A phenylalanine on a strand of the target, a VOC domain-containing protein from Enterococcaceae, lay at the heart of the site, where side chains from two helices and a loop of a 64-residue minibinder converged on it.

Target sequence: MIEPKIALFLTLDGKAQEAIQFYQETLDATLLFAITNQEYRERLDPTLEILAGQEQYLSHSILQIGDFQLQLADNPLVEGETIQRGNHLSLSLTLAESQIAQKLYQRLKQKGSQTIQAPSENAFAFFYASVRDPFGVIIQLTVEKEVDPSKKGE

Starting binder sequence: GLVDFDEEKVKEAIREFMIEEPERFYGDNSSVFDDPERLKALVDMVYPSLIRKFLYHNALRNNR

Folding the sequences together gives this model.
């Protein structure tokens, strides 16, 4: 049986290298792979056409954040369409402790993210916050309350 | 198109690309490139995501 491997693919219009640095500094991302359009043409596909000024755009990259892969590129998946920012998808980070979540929230803010919902406690979470980062990605930070403490070890 | 579209040749190209600048990837942990089995695992991980995207784009351009 083949199990799916799922990643989020983020398309940026020339900002992918900046986004990689941002996620390395804020989310402790590890860069596993990156290749520019120019490098891709030189090493893999000599017939690749590169628009003037896009030689250093990323053709592909892979970031590891915990057990999750965030893939980034500067080339649209749909040729001819412009990149549009939305509000219907987000990264949801579940963290072990509120102190860790608060530190991550502060790093995201320090590096230019805009708060959507400031850190707070609610019925389901010891810590919840959300931001929009400089690249338009909504990021949620959550420290979950256990569903029922009497069920540990169940 | 792609370098001969032979899986093993493409994987070797990826490998050669990655080992030329080991500090670029994994930062302080770039010593993983000194272990042939770990390097092979990295190349095997990269290959499908890189190739799948390229094949999709070529199919869009050639599909009429």
């Amino acid at each position: 049986m083949i199990e799916p491997k799922i990643a989020l693919f983020l398309t940026l219009d020339g900002k992918a290298q900046e986004a990689i640095q941002f996620y390395q500094e804020t989310l402790d991302a590890t860069l596993l792979f990156a290749i520019t359009n120019q490098e891709y043409r030189e090493r893999l596909d000599p017939t690749l056409e590169i628009l003037a000024g896009q030689e250093q755009y990323l053709s592909h990259s892979i970031l590891q954040i915990g057990d999750f892969q965030l893939q980034l590129a500067d080339n649209p998946l749909v040729e001819g369409e412009t990149i549009q920012r939305g509000n219907h998808l987000s990264l949801s980070l579940t963290l072990a402790e509120s102190q860790i979540a608060q530190k991550l929230y502060q790093r995201l803010k320090q590096k230019g993210s805009q708060t959507i919902q400031a850190p707070s406690e609610n019925a389901f979470a010891f810590f919840y916050a959300s931001v929009r980062d400089p690249f338009g990605v909504i990021i949620q930070l959550t420290v979950e309350k256990e569903v029922d403490p009497s069920k540990k070890g169940e | 198109g792609l370098v001969d579209f032979d899986e093993e040749k493409v994987k070797e190209a990826i490998r050669e690309f990655m080992i030329e600048e080991p500090e670029r990837f994994y930062g302080d942990n770039s010593s993983v490139f000194d272990d042939p089995e770990r390097l092979k695992a990295l190349v095997d991980m990269v290959y499908p995501s890189l190739i799948r995207k390229f094949l999709y784009h070529n199919a869009l351009r050639n599909n009429r």

That residue was F33. Around it the target offered the strand residues L31, L32, I35, H60 and I62, a helix bearing E39, Y40, R43 and L44, and a further stretch of surface near F9. Each step altered the parent sequence, meaning the best design up to that point. All structures were computed, and all outcomes were judged from the modelled interface rather than measured.

## Step 1: K53E

K53, in the binder's third helix, rested against target F9 and hydrogen-bonded to the backbone of target S59. With K53E, the predicted association seemed to hold. The glutamate lost the hydrogen bond but lay against target F9 and H60, suggesting that neither that bond nor the positive charge was essential. The change was not kept.

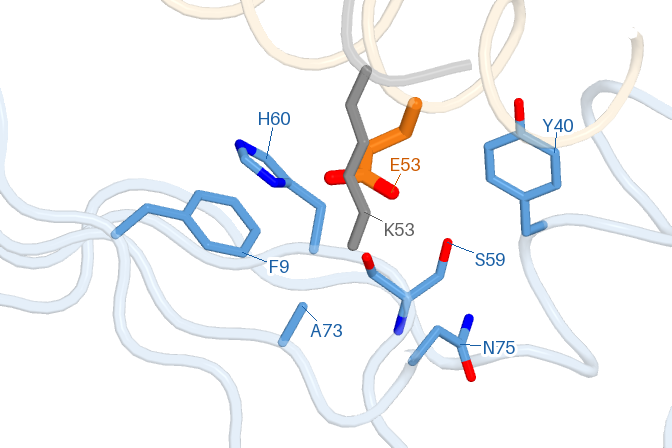
K53E, with the old side chain in gray, the new one in orange, and target residues including F9, S59 and H60 in blue. The close-ups each come from a single predicted structure, whose polar contacts are dashed; the discussion ignores those that don't recur across predictions.

## Step 2: F54S

The binder's neighboring F54 leaned on D45 in a target loop. In the event of F54S, affinity was expected to stay put. Serine only grazed target Y40, so the large ring had apparently contributed little. The parent sequence remained as it was.

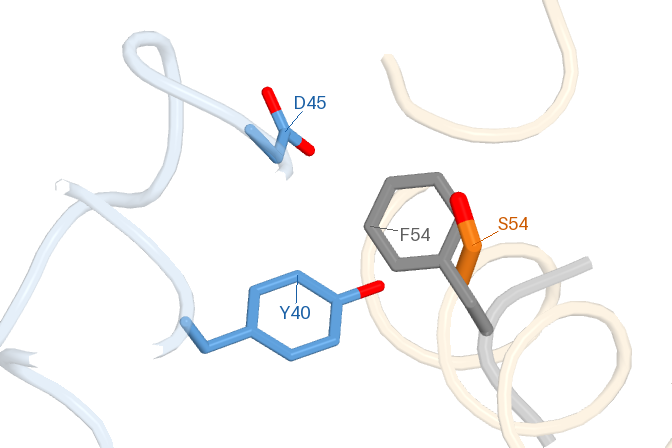
F54S beside target Y40 and D45.

## Step 3: F54L

The same ring beside target D45 was next exchanged for leucine. When it came to F54L, modelled binding stayed where it was. Leucine touched target Y40, L44 and D45, and its backbone hydrogen-bonded to Y40. These added contacts brought no evident benefit, and the change was set aside.

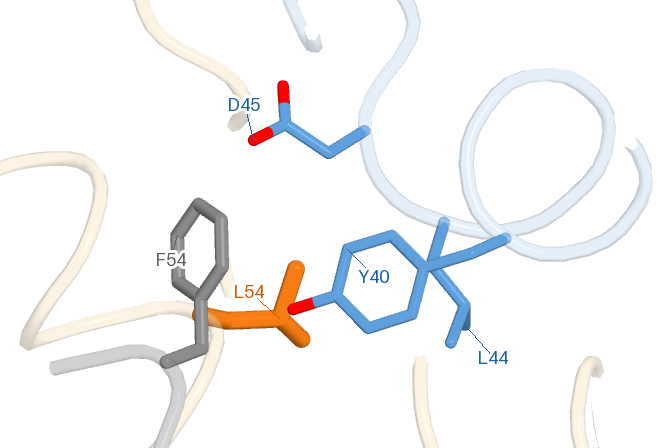
F54L with target Y40, L44 and D45.

## Step 4: F54E/H57F

Two changes came together in the third helix, where F54 met target D45 and H57 had no consistent partner. F54E/H57F made the binder bind far better in the prediction, and the variant became the parent sequence.

F57 settled against target F9, T11, A73 and P76, while E54 hydrogen-bonded to target Y40 despite the like charge of D45 nearby. Elsewhere, binder L2, F5 and I14 gained contact with target Y40, D45 and L44, respectively. Covering a largely nonpolar patch with a phenyl ring was a plausible source of the gain, although neither change was tested alone.

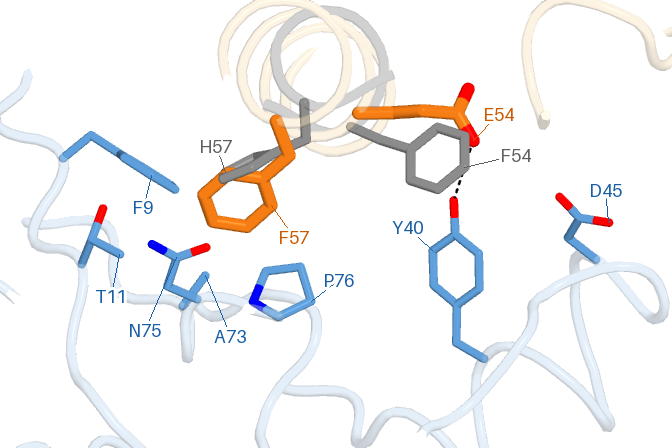
F54E/H57F, with the old binder laid onto the new pose, among target F9, T11, Y40, D45, A73 and P76.

## Step 5: F17R

F17, in the binder's first helix, lay against target F33, I35, E39 and R43. The computed verdict on F17R was strongly unfavorable. Arginine formed a salt bridge with target E39 but left F33 and I35 and approached the positive R43. Binder R24 also lost its bonds to target A34 and E39. The new ion pair probably could not repay those losses, and F17 stayed.

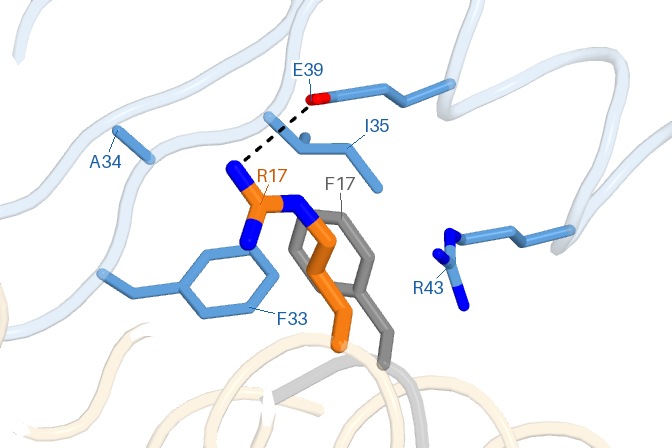
F17R among target F33, I35, E39 and R43.

## Step 6: E54D

Binder E54, hydrogen-bonded to target Y40 and close to D45, was shortened by one carbon. The E54D variant showed essentially unchanged predicted binding. Aspartate preserved the hydrogen bond and no longer crowded the charge of D45, which suggested that the repulsion had been mild. The parent sequence retained E54.

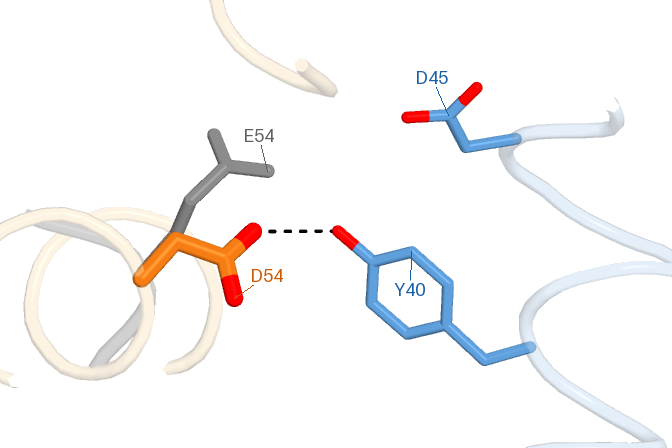
E54D near target Y40 and D45.

## Step 7: E20G/R64A

E20 in the binder's first helix formed a salt bridge with target R43, while the terminal R64 merely brushed target V78 and E81. With E20G/R64A, the modelled association seemed to hold. G20 made no lasting contact, and A64 remained at the margin. The salt bridge appeared dispensable, as ion pairs exposed to water often are. Neither change was carried forward.

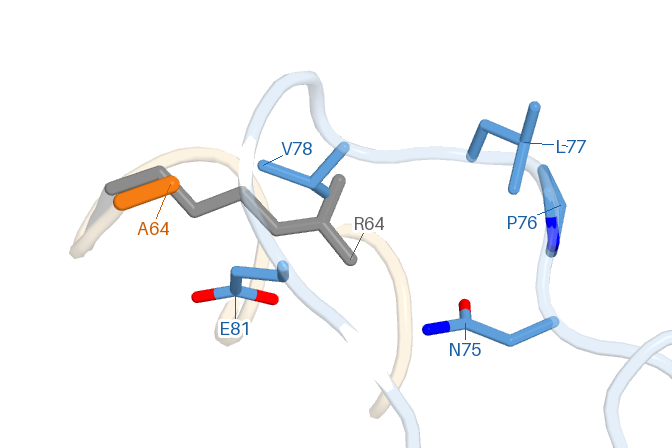
R64A near target P76, V78 and E81.

## Step 8: V10F/L50H

V10 in the binder's first helix scarcely reached target L44, whereas L50 in the third sat among target F33, Y40 and H60. In the event of V10F/L50H, affinity was expected to fall steeply. The binder could not be placed reliably, so no new contacts could be read. A polar histidine in a nonpolar seat or crowding by the added phenyl ring might have been responsible. Both changes were dropped.

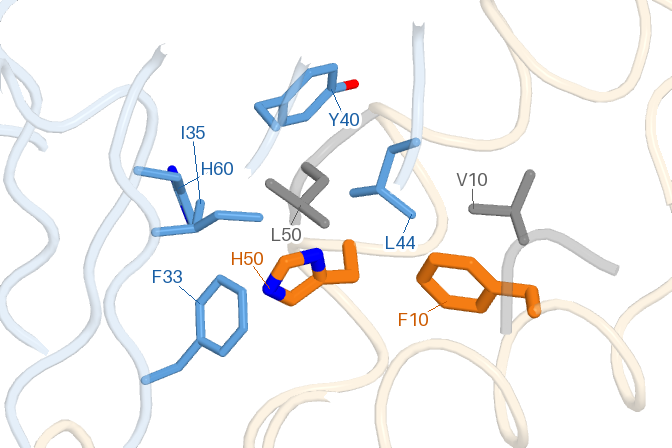
V10F/L50H with target F33, Y40, L44 and H60.

## Step 9: L50T

Binder L50, with its contacts to target F33, Y40 and H60, was then changed alone. When it came to L50T, predicted binding got far worse. Threonine still met F33 and Y40 but no longer reached H60, and binder L2 and F5 came away from target Y40, L44 and D45. A shorter, more polar side chain, also less suited to a helix, probably filled this space poorly. Leucine was retained.

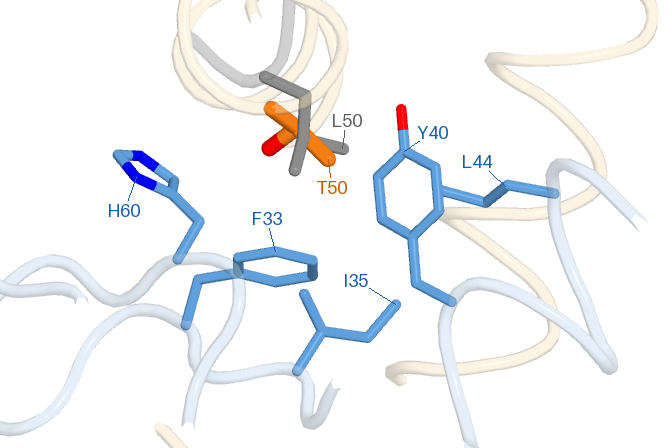
L50T among target F33, Y40 and H60.

## Step 10: K53A

In the parent sequence, K53 touched target F9 and H60 and hydrogen-bonded to S59. K53A made the binder bind no differently in the model. Alanine kept only the contact with H60, and binder L50 lost touch with target Y40. As with the earlier glutamate, the lysine's hydrogen bonds seemed to add little. The change was not adopted.

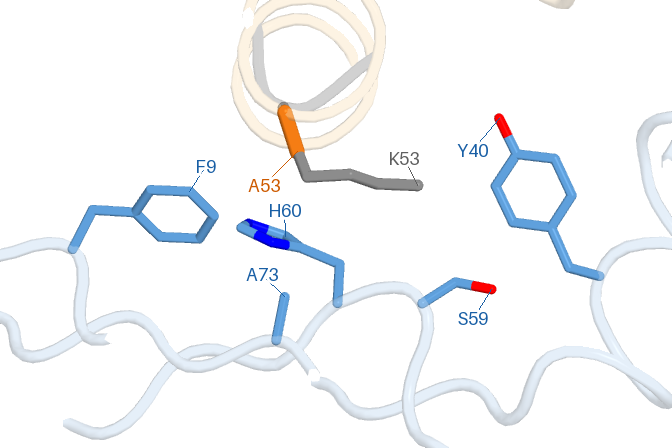
K53A beside target F9, S59 and H60.

## Step 11: V46N

V46, in the binder's third helix, rested on target F33. The predicted effect of V46N was strongly unfavorable. Asparagine still touched F33, although binder M45 lost contact with target I62. The likely cost was an amide held against a nonpolar ring, where it would shed water without gaining hydrogen bonds to the target. Valine stayed.

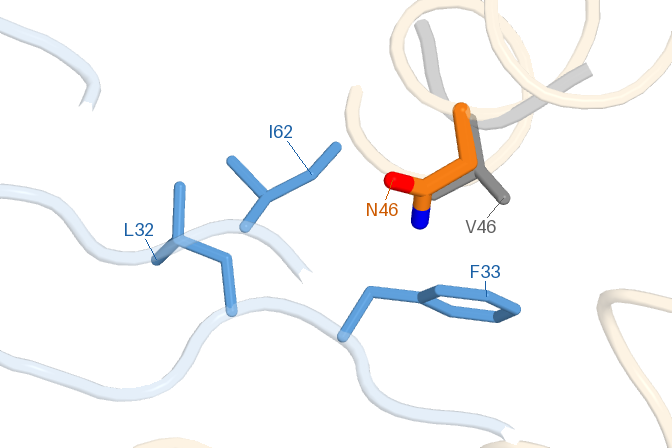
V46N with target L32, F33 and I62.

## Step 12: S49R/E54I

Binder S49 and E54 hydrogen-bonded to target H60 and Y40, respectively. The S49R/E54I variant showed greatly reduced computed binding and was discarded. R49 stretched across target H60, I62 and Q71 and hydrogen-bonded to Q69, while I54 lay against target Y40. Both original hydrogen bonds were gone, and binder L2 and F5 lost their contacts. Since position 54 had tolerated varied residues, the bulky arginine was the likelier cause, though this step could not separate the two.

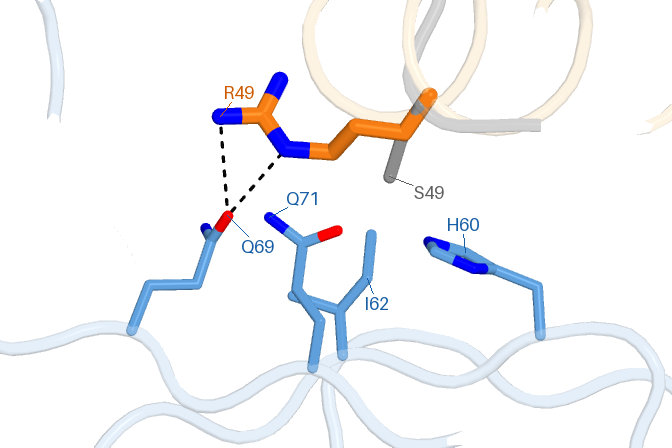
S49R among target H60, I62, Q69 and Q71.

## Step 13: Y26L/M45L

Y26, in a binder loop, joined target L31 through a backbone-to-backbone hydrogen bond and touched L32. Binder M45 lay on target L32 and I62. With Y26L/M45L, the predicted association seemed to hold. L26 preserved the tyrosine's interactions, as might be expected where the main chain supplies the bond, while L45 only skimmed target I62 and Q69. The parent sequence was left unchanged.

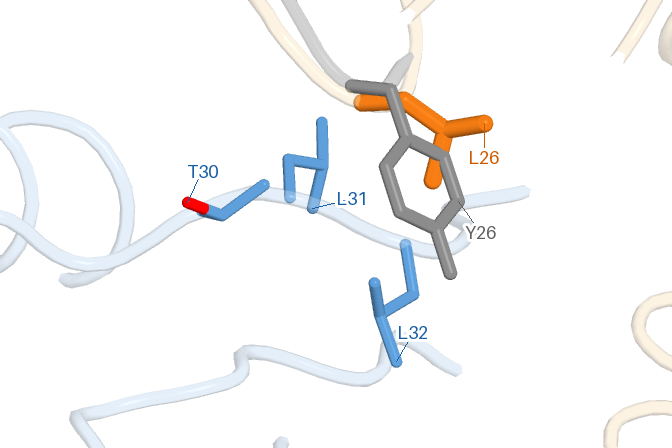
Y26L beside target T30, L31 and L32.

## Step 14: E16Q

E16, in the binder's first helix, made only glancing contact with target R43. In the event of E16Q, affinity was expected to stay put. Glutamine was just as peripheral, so the charge had probably done little for the interface. The change was not kept.

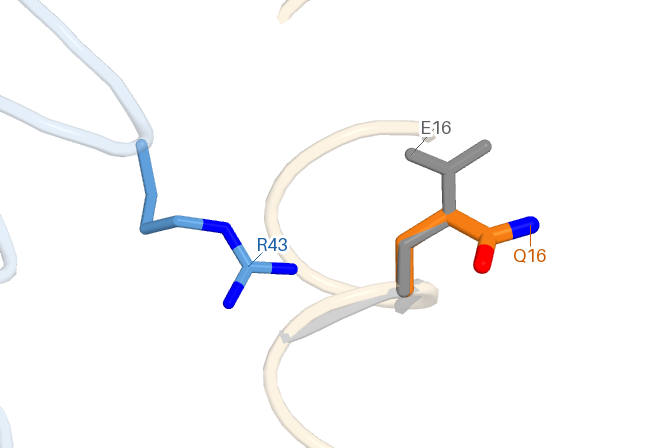
E16Q near target R43.

## Step 15: I14F

I14, on the same binder helix, leaned against target L44. When it came to I14F, modelled binding got worse. The ring still met L44, but binder R24 lost its hydrogen bond to the backbone of target A34. The added bulk may have shifted the first helix and the loop after it. Isoleucine was retained.

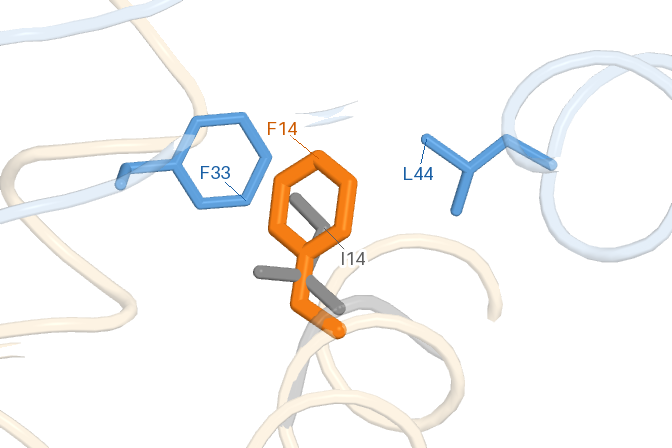
I14F with target F33 and L44.

## Step 16: F17L/V46A

Binder F17 and V46 both touched target F33, with F17 also reaching I35, E39 and R43. F17L/V46A made the binder bind far worse in the prediction. A46 remained against F33, but L17 and binder L50 lost it, and binder I14 moved from target L44 to F33. Both replacements were nonpolar, which suggested that volume mattered around this ring, although the share of each change was unknown. Neither was kept.

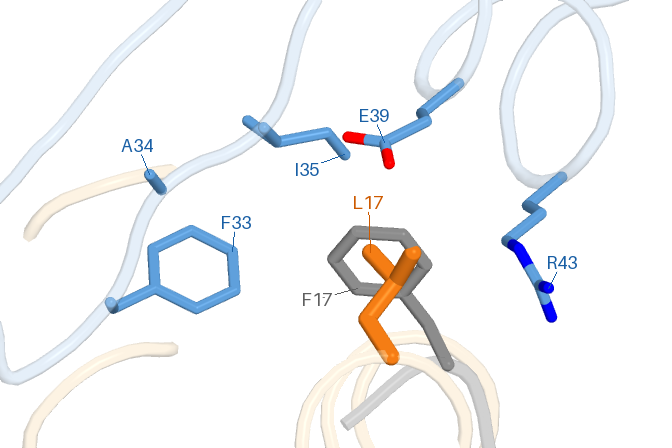
F17L among target F33, I35, E39 and R43.

## Step 17: Y26L

Binder Y26, bonded through its backbone to target L31 and touching L32, was now replaced with M45 left in place. The computed verdict on Y26L was favorable, and the variant became the parent sequence. Leucine made the same contacts as tyrosine, so these did not explain the gain. Comparison with step 13 suggested that M45L had cancelled the benefit there, perhaps by loosening the hold on target L32 and I62.

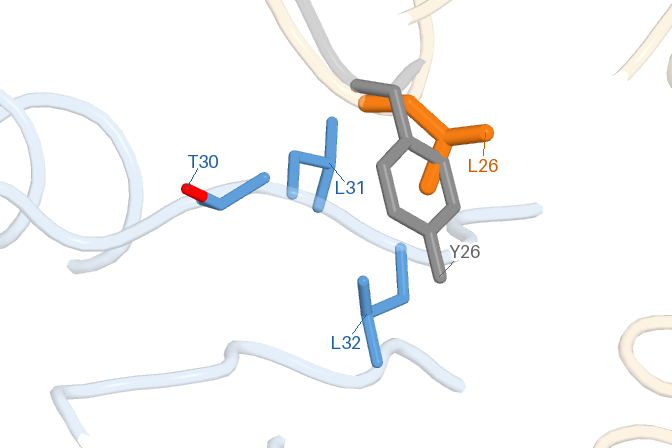
Y26L alongside target T30, L31 and L32.

## Step 18: D4G/R24E

Binder D4 had no regular partner on the target, whereas the loop residue R24 hydrogen-bonded to the backbone of target A34 and formed a salt bridge with E39. The D4G/R24E variant showed reduced predicted binding and was set aside. G4 stayed clear of the target, and E24 lost both interactions, only brushing target L31. Binder F25 and F57 also lost contact with target L31 and N75, respectively. Reversing the charge near E39 was the more plausible cause, though an effect of the glycine could not be excluded.

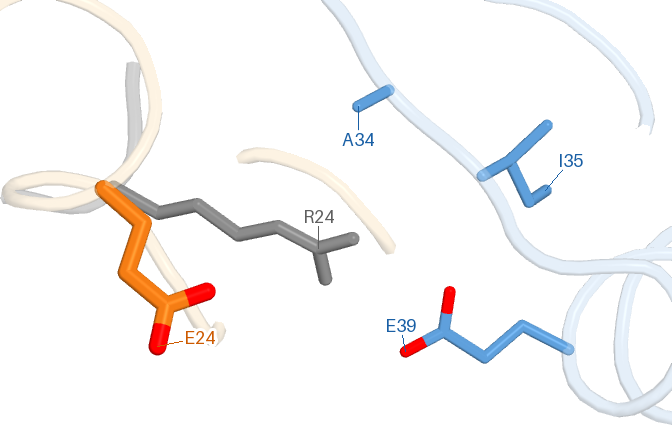
R24E near target A34, I35 and E39.

## What the predictions favored

The best design carried Y26L/F54E/H57F. It was predicted to bind far better than the starting sequence, and its interface was modelled with confidence.

Final binder sequence: GLVDFDEEKVKEAIREFMIEEPERFLGDNSSVFDDPERLKALVDMVYPSLIRKELYFNALRNNR

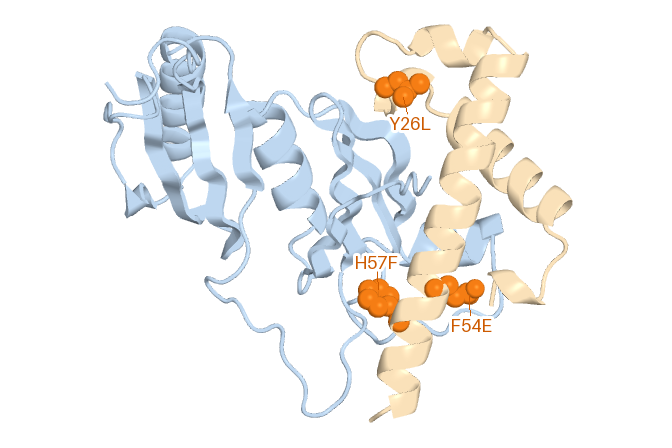
The final complex, with the target in pale blue, the binder in pale orange, and the side chains changed by Y26L/F54E/H57F as orange spheres.

Above all, the predictions favored close nonpolar cover for target F33, with an aromatic ring at binder position 17, valine at 46 and leucine at 50. Binder M18 and F25 shared that cover but were never varied. Beyond it, the preferred design paired phenylalanine at 57, over the target patch of F9, T11, A73 and P76, with an acidic residue at 54. Along target L31 and L32, leucine was preferred to tyrosine at 26, provided methionine remained at 45.

Among the binder's polar residues, arginine at 24, facing target A34 and E39, and a small hydrogen-bonding residue at 49, facing target H60, appeared worth keeping, though both inferences rested on paired changes. Positions 16, 20, 53 and 64 tolerated the replacements tried. The models argued against extra bulk at 14, probably against a long side chain at 49 or an acid at 24, and most consistently against charged, polar or undersized residues around target F33.